# Seminar: Two Helices and a Loop against Elongator Complex Protein 6

## The target and its site

Our target was Elongator complex protein 6 from flowering plants (Mesangiospermae), in a sequence that may be one domain of the protein. It belongs to Elongator, a complex known for its role in modifying transfer RNA.

The target sequence was: MDNSRANLLEEAVGISKGGRVVVVEDCVETSGAFVLHHFLKRSLYPDTSDVVIFIAFAHPFSHYERILRKMGCNLTVHRKNHRFLFLDMLTLECPDRSVKETRQDGLFALYGEIEKAVEIYSSLEGSRTITIMIDDISLIEVAANGSSNHVLDFLHYCYTLKAKYGCSFVTLNHEDIYSSANMLPLILQPEYLADVIIKAEPLATGLASDVHGQLTVLNKGSVCDLGGSSSKVCNFHFRVKENIVDYFYPGTQT

The binder was a 63-residue miniprotein, and it began as: MSNKEFGDSENARLELRRELKSEGFSSEDIREMIRIFAKLRFEKKGEPVSLNEILKEFRRERQ

Backbone model:
């Protein structure tokens, strides 16, 4: 009947036995936010006890609640059931003025909150995947008042959590905003650390409005049994509907 | 008349880009103004940001 877990995006990403780093890259013309929303819903399926720690720089909780509700996912219920922790960076106020004078201290405090939450969830009985989601990396730079080194330090600290606790990451990065040379590390560093890169791009061909863009999925490999990995690149089109996204290969649907 | 505000919509960045392109700004300047939009939204804790606010900050940063 309805196998909402089986689609081209899920096939391209594949299954990992350990924690995994996924970076979603997009541009102004073609938003990749729907990919982040897809993984959020996926992580909260009722047949698991998985947990999401969601760090929001871009939007308030009400924004995500509306979107996910249209997709059949009630974030308010998951928050009450301790499966969804929302860290609202838009309204987070520093109670001490000295923290505002040292921008790195704000990101270090955020890292501390993330690590504390991961440790608590990791200590609970039962098997679960802890996924950390960030919307979005480009806005971390804004929160740090333009200090790329502070953002890179924060990202490095977060990636150590994969090694310590086996958690996964899904992050959004607005690639085209960073096109100045001084911001290139904020694109390249997340890509180097990622196991999977998902890039949302417009169509070059001027196709009809019923095709909203294309996804390119670079899967660097997760094979752990043969001592090697094989990179895999998938490319397909997508169409965003009100409550679902259709994925299809070029030329197979019209 | 041109007091257009940009907020929490998923399309806000694209709408801003379209508006700035119609005003004749370069792609590089538009990218900077979209970054400024994000900065101002963060400083205003998620409140809408007007085109005039973005332009004022853009000019200030270029001095």
């Amino acid at each position: 009947m309805d196998n909402s877990r089986a689609n081209l995006l899920e096939e391209a990403v594949g299954i990992s036995k350990g924690g995994r780093v996924v970076v979603v890259e997009d541009c102004v013309e073609t938003s990749g936010a729907f990919v982040l929303h897809h993984f959020l819903k996926r992580s909260l399926y009722p047949d698991t006890s998985d947990v999401v720690i969601f760090i929001a720089f871009a939007h308030p909780f009400s924004h995500y609640e509306r979107i996910l509700r249209k997709m059949g996912c009630n974030l308010t219920v998951h928050r009450k059931n301790h499966r969804f922790l929302f860290l609202d960076m838009l309204t987070l106020e520093c109670p001490d003025r000295s923290v505002k004078e040292t921008r790195q201290d704000g990101l270090f405090a955020l890292y501390g909150e993330i690590e504390k939450a991961v440790e608590i969830y990791s200590s609970l009985e039962g098997s679960r995947t802890i996924t950390i989601m960030i919307d979005d990396i480009s806005l971390i730079e804004v929160a740090a008042n333009g200090s790329s080194n502070h953002v890179l330090d924060f990202l490095h600290y977060c990636y150590t959590l994969k090694a310590k606790y086996g958690c996964s990451f899904v992050t959004l990065n607005h690639e085209d905003i960073y096109s100045s040379a001084n911001m290139l590390p904020l694109i390249l560093q997340p890509e180097y650390l990622a196991d999977v890169i998902i890039k949302a791009e417009p169509l070059a061909t001027g196709l009809a409005s019923d095709v909203h863009g294309q996804l390119t999925v670079l899967n660097k490999g997760s094979v752990c049994d043969l001592g090697g990995s094989s990179s895999k690149v998938c490319n397909f089109h997508f169409r965003v509907k009100e409550n679902i996204v259709d994925y299809f290969y070029p030329g197979t649907q019209t | 008349m041109s007091n257009k505000e940009f907020g929490d919509s998923e399309n806000a960045r694209l709408e801003l880009r379209r508006e700035l392109k119609s005003e004749g700004f370069s792609s590089e300047d538009i990218r900077e103004m979209i970054r400024i939009f994000a900065k101002l939204r963060f400083e205003k804790k998620g409140e809408p940001v007007s085109l005039n606010e973005i332009l004022k900050e853009f000019r200030r940063e270029r001095q």

Every structure and every verdict here is a computer prediction about the interface, and none was measured at the bench.

The modelled site on the target combined greasy and charged patches. Target residues V28, L90, V142, A143 and I177 offered nonpolar surface, while E29, E93 and D176 carried negative charge. Target residues H59 and H63 added polar groups. The binder met this surface with a loop near its start, then two helices, then a second loop. In the first loop, D8 hydrogen-bonded to the target's H59 and H63. Helix 1 placed R13, L14 and R17 near the target's V28, and helix 2 contributed R31, I34, K39, R41 and F42.

## Helix 2 and the flanking loops

The first variant carried two mutations, R35->A in helix 2 and G46->A in the loop after it. Together they were predicted to be severely damaging, and the starting design was kept. Binder R35 had only light contact with the target's E141 and I177, and G46 only brushed the target's L90. With both changed, the model could not place the binder with confidence. Alanine removes arginine's charge and reach, which may have mattered, but such light contacts don't explain so large a drop.

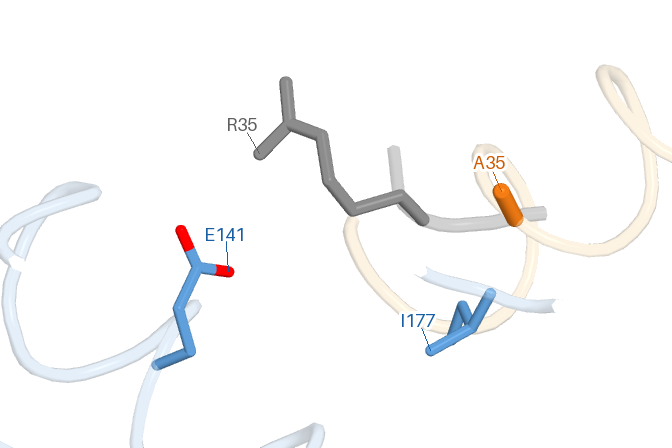
Close-up of R35->A, with the old side chain in gray, the new one in orange, and target residues E141 and I177 in blue. These views use one predicted model apiece and draw its polar contacts as dashes; some don't hold up in repeat predictions, and the text doesn't count them.

Next came D8->S, R41->I and K45->Q, again from the starting design. Predicted affinity was far lower, so nothing was carried forward. Before the change, binder D8 hydrogen-bonded to the target's H59 and H63, the R41 side chain hydrogen-bonded to the backbone of the target's A58, and K45 formed a salt bridge with the target's E93. No reliable placement survived. All three mutations removed a charge, a likely cost at so polar an edge, though their shares can't be separated.

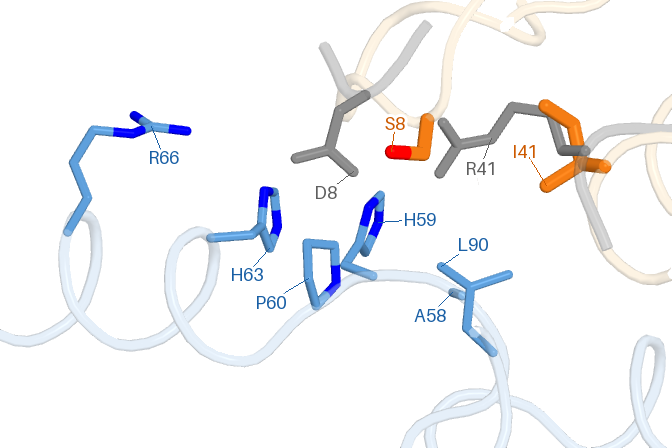
Close-up of D8->S and R41->I, with target residues A58, H59, P60, H63, R66 and L90.

A third variant paired L14->Q in helix 1 with R41->E in helix 2. It was much inferior by the score, and the starting design stayed in place. Binder L14 had rested against the target's V28. Its replacement, Q14, hydrogen-bonded through its side chain to the backbone of the target's V28 and E29, yet the modelled interaction got weaker overall. Binder E41 only grazed the target's L90, and D8 lost its backbone hydrogen bond to the target's H63. The likeliest reason is that a polar side chain gave up nonpolar contact with V28, but R41->E may have contributed.

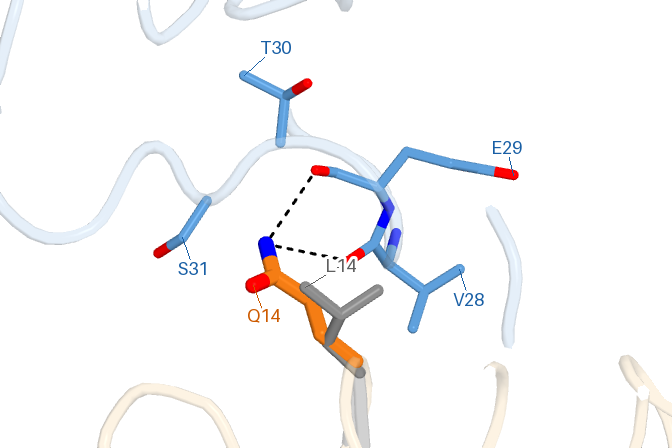
Close-up of L14->Q, with target residues V28, E29, T30 and S31.

Then R35->K and G46->K were tried together. This pair, too, was expected to reduce affinity sharply, and it was set aside. Lysine kept the positive charge at binder position 35, but the binder again had no dependable placement on the target. Charge alone therefore did not seem to be enough at R35, unless the new lysine at position 46 caused the trouble. The contacts don't settle which.

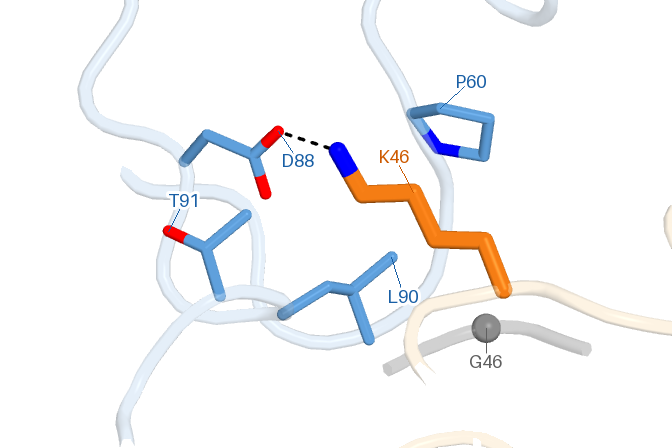
Close-up of G46->K, with target residues P60, D88, L90 and T91.

## Around V28, from both helices

The next variant combined R17->A in helix 1 with I34->T and I36->V in helix 2. It was superior by the score and became the best design so far. Binder R17 had made a salt bridge with the target's E29, and A17 gave that up, keeping only a light touch on the target's V28. Binder T34 still met V28 but no longer reached the target's I177. Position 36 touched nothing before or after, while binder F42 gained contact with the target's F57. Smaller side chains may have let the helices settle better, but the three mutations can't be ranked.

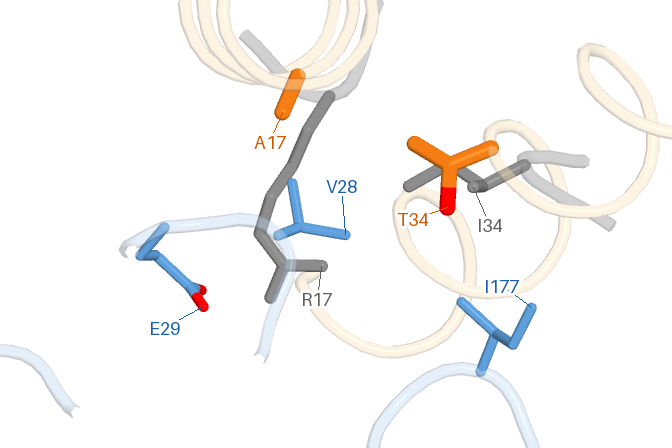
Close-up of R17->A and I34->T, with target residues V28, E29 and I177.

From that design, R31->P and A38->P were introduced, both within helix 2. The pair was predicted to be damaging, and the best design so far was unchanged. Binder R31 had lain against the target's D176, and P31 lost that contact. Binder P38 did gain contact with the target's I177. Proline fits poorly in the middle of a helix, so strain in helix 2 probably outweighed the gain.

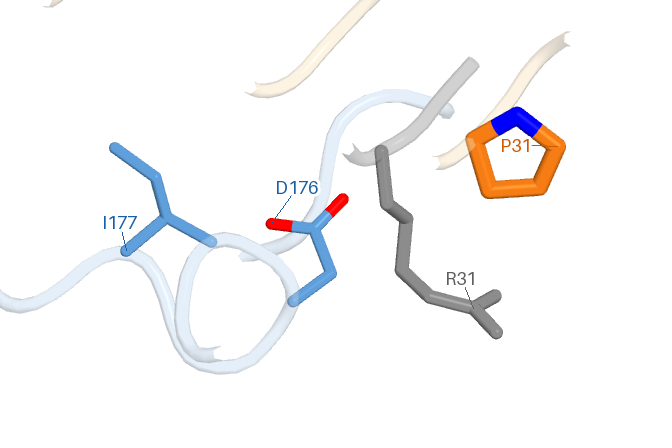
Close-up of R31->P, with target residues D176 and I177.

A17->G and G46->A followed. Predicted affinity was lower, and neither mutation was kept. Binder G17 touched the target's V28 as lightly as A17 had, and A46 made fuller contact with the target's L90. The R41 side chain, however, lost its hydrogen bond to the backbone of the target's A58. Glycine also tends to loosen a helix, which may have added to the cost.

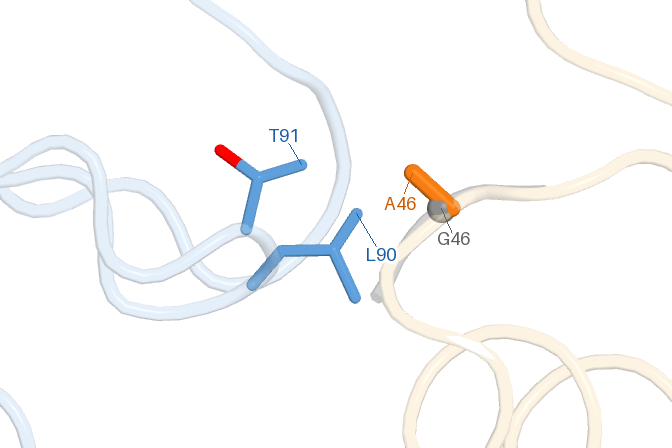
Close-up of G46->A, with target residues L90 and T91.

In the next variant, E28->M and A38->L both changed helix 2. They were predicted to be advantageous together, and this version became the best design so far. Binder M28 lost a faint contact with the target's S179. Binder L38 lightly touched the target's L139, H174 and I177, a nonpolar side chain near partly nonpolar surface, which may have helped. Elsewhere, the R13 side chain gained a hydrogen bond to the backbone of the target's C27, L14 met the target's T30, and R31 reached the target's V28.

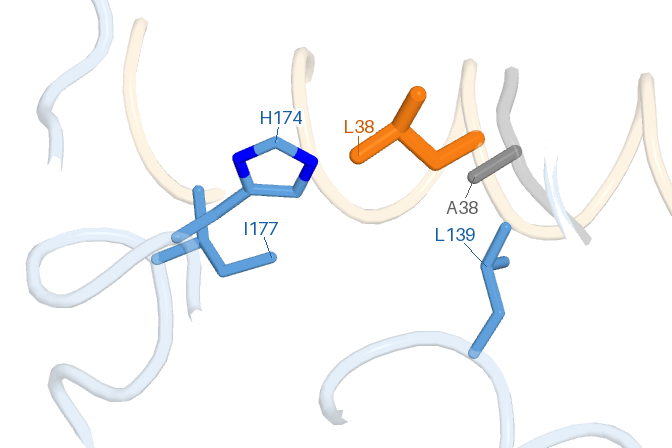
Close-up of A38->L, with target residues L139, H174 and I177.

## The first loop and F42

The first loop was revisited with D8->Y and E10->F, alongside R41->E in helix 2. The modelled interaction got much weaker, and the best design so far held. Binder Y8 lost D8's hydrogen bonds to the target's H59 and H63. Binder F10 left the target's I67 for H212, F238 and V240, and the whole binder took up a different position. Binder E41 formed a salt bridge with the target's R66, but this did not rescue the score. Two new aromatic side chains probably favored a different greasy surface.

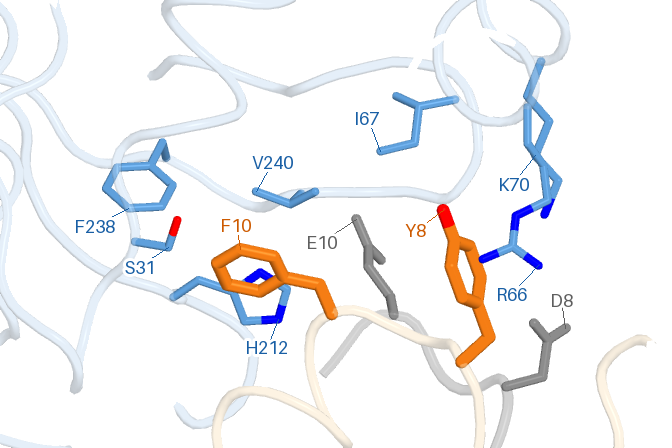
Close-up of D8->Y and E10->F, with the old binder laid onto the new pose and target residues S31, R66, I67, K70, H212, F238 and V240.

R13->K, A17->V and F42->Y were then combined. The set was predicted to be tolerated, with no real change, so the best design so far stayed as it was. Binder K13 kept both the salt bridge with the target's D26 and the side-chain hydrogen bond to the backbone of C27, but lost contact with the target's H174. Binder V17 still met the target's V28. Binder Y42 kept F42's greasy contacts and added a hydrogen bond to the backbone of the target's M89, while binder R35 lost its salt bridge with the target's E141. These gains and losses may roughly have cancelled.

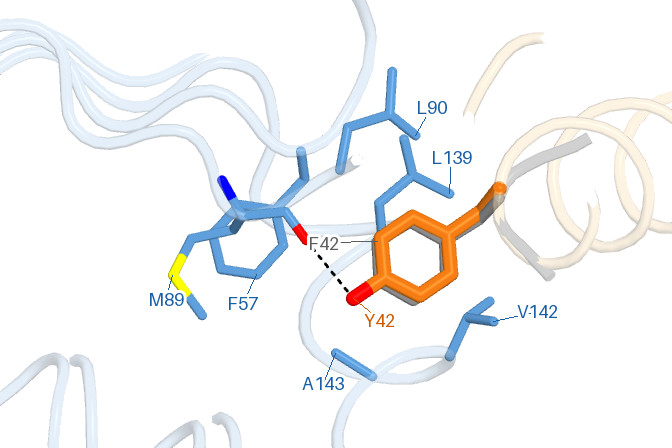
Close-up of F42->Y, with target residues F57, M89, L90, L139, V142 and A143.

## R13 and the face of helix 1

R13->Y in helix 1 was joined by R41->S in helix 2. This variant was far inferior by the score and was dropped. Binder R13 had paired with the target's D26, hydrogen-bonded to the backbone of C27 and rested against H174. Tyrosine has no positive charge to offer D26, a plausible reason why the model lost confidence in the binder's placement, though R41->S changed as well.

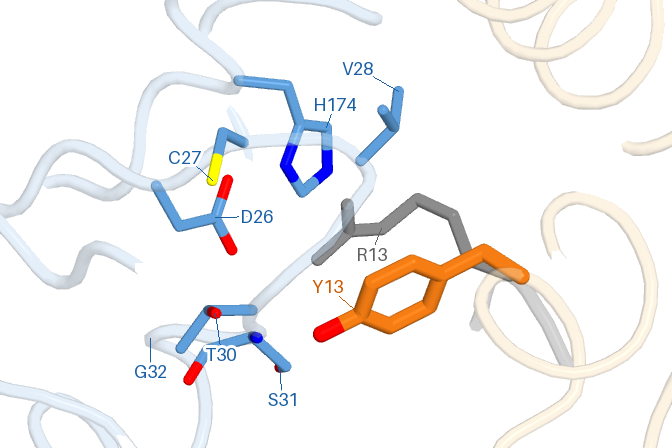
Close-up of R13->Y, with the variant laid onto the earlier design's pose and target residues D26, C27, V28, T30, S31, G32 and H174.

The same R13->Y mutation returned with L38->V and E43->M. Predicted affinity was again far lower, and the best design so far remained. Binder L38 had made only light contacts, and E43 had made none with the target. With R41 intact this time, the repeated failure fits a need for positive charge opposite D26, without proving it.

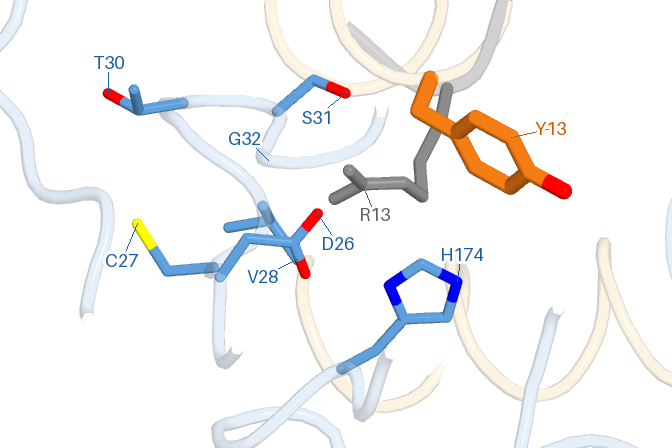
Close-up of R13->Y beside L38->V and E43->M, with the variant laid onto the earlier design's pose and target residues D26, C27, V28, T30, S31, G32 and H174.

R13->I, R31->H and R35->H replaced three arginines at once. They were expected to reduce affinity severely, and none was adopted. The binder had used R13 against the target's D26, R31 against V28 and D176, and R35 in a salt bridge with E141. Isoleucine is uncharged and histidine is often neutral, so the binder probably lost much of its charge pairing with the target. Its placement became unreliable.

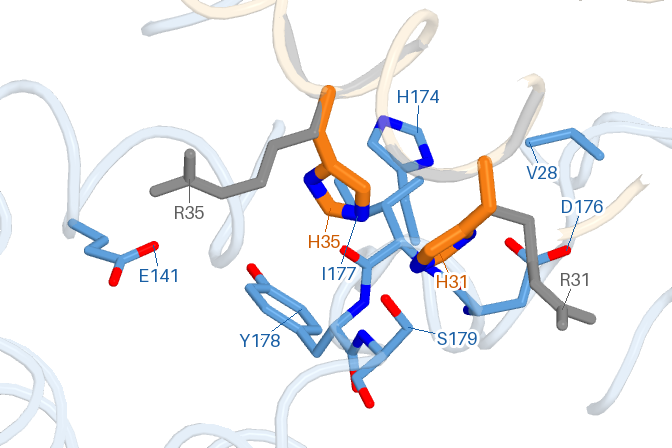
Close-up of R31->H and R35->H, with the variant laid onto the earlier design's pose and target residues V28, E141, H174, D176, I177, Y178 and S179.

R18->W in helix 1 was paired with R41->D in helix 2. The result was predicted to be strongly damaging, and the earlier design was retained. Binder R18 had touched nothing on the target, whereas W18 lay against the target's E29, P202, G206 and L207. The binder shifted, costing A17 its contact with the target's V28 and D8 its backbone hydrogen bond to H63. The bulky tryptophan may have pulled helix 1 out of place, though D41 also lost R41's light contacts.

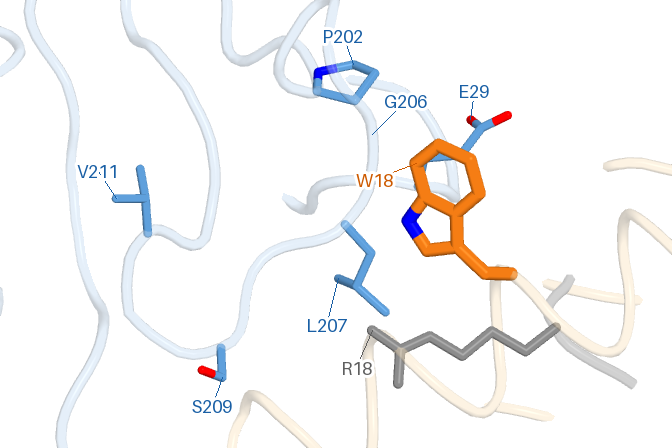
Close-up of R18->W, with target residues E29, P202, G206, L207, S209 and V211.

## Helix 2 against the greasy patch

T34->I and F42->L were tested together in helix 2. They made no meaningful difference to predicted affinity, and the best design so far was not replaced. Binder I34 kept the target's V28 but lost I177. Binder L42 kept V142 and A143, lost F57 and L90, and met the target's R103 instead. The R35 side chain gained a hydrogen bond to the backbone of the target's I177. Leucine is still nonpolar, which may be why the change was tolerated.

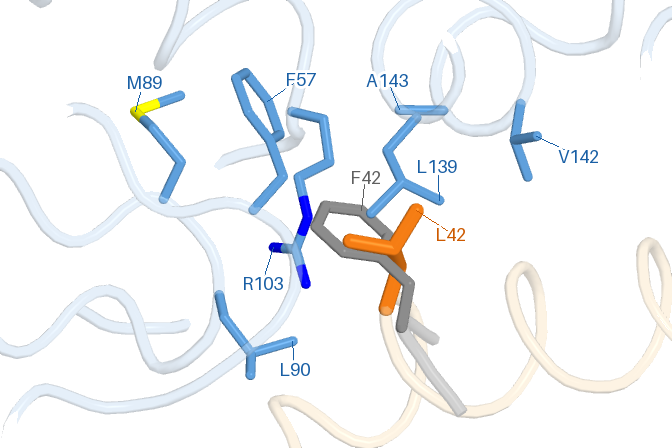
Close-up of F42->L, with target residues F57, M89, L90, R103, L139, V142 and A143.

## The final design

The overall best was therefore the version carrying R17->A, E28->M, I34->T, I36->V and A38->L, predicted to be far better than the start: MSNKEFGDSENARLELARELKSEGFSSMDIREMTRVFLKLRFEKKGEPVSLNEILKEFRRERQ

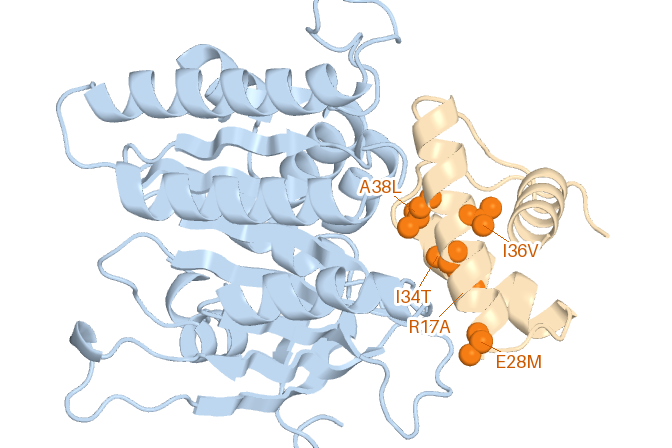
The whole final complex, with the target in pale blue, the binder in pale orange, and side chains that differ from the start shown as orange spheres.

## What this target wants from a binder

The predictions favor a positive charge at binder position 13, facing the target's D26. Lysine was tolerated there, while tyrosine and isoleucine failed, always with other mutations present. They also favor keeping D8, whose hydrogen bonds reach the target's H59 and H63, although both replacements came alongside changes at R41.

Arginine looks safest at binder positions 35 and 41. Every variant that replaced either one did badly, but never in isolation, and R41's own contacts were often slight. R31 is also worth keeping near the target's D176.

Against the target's V28, the predictions favor a nonpolar L14 and a small side chain at position 17, where alanine and valine both appeared in well-scored designs. Position 34 accepted threonine or isoleucine. At position 42, a large, mostly nonpolar side chain suits the target's V142 and A143, and phenylalanine, tyrosine and leucine all served. Leucine at 38 was part of an improvement, but its own share is unknown.

The predictions advise against prolines within helix 2 and large new aromatics at positions 8, 10 and 18, where they accompanied a moved binder. New contacts alone were a poor guide: several variants gained some and still scored worse.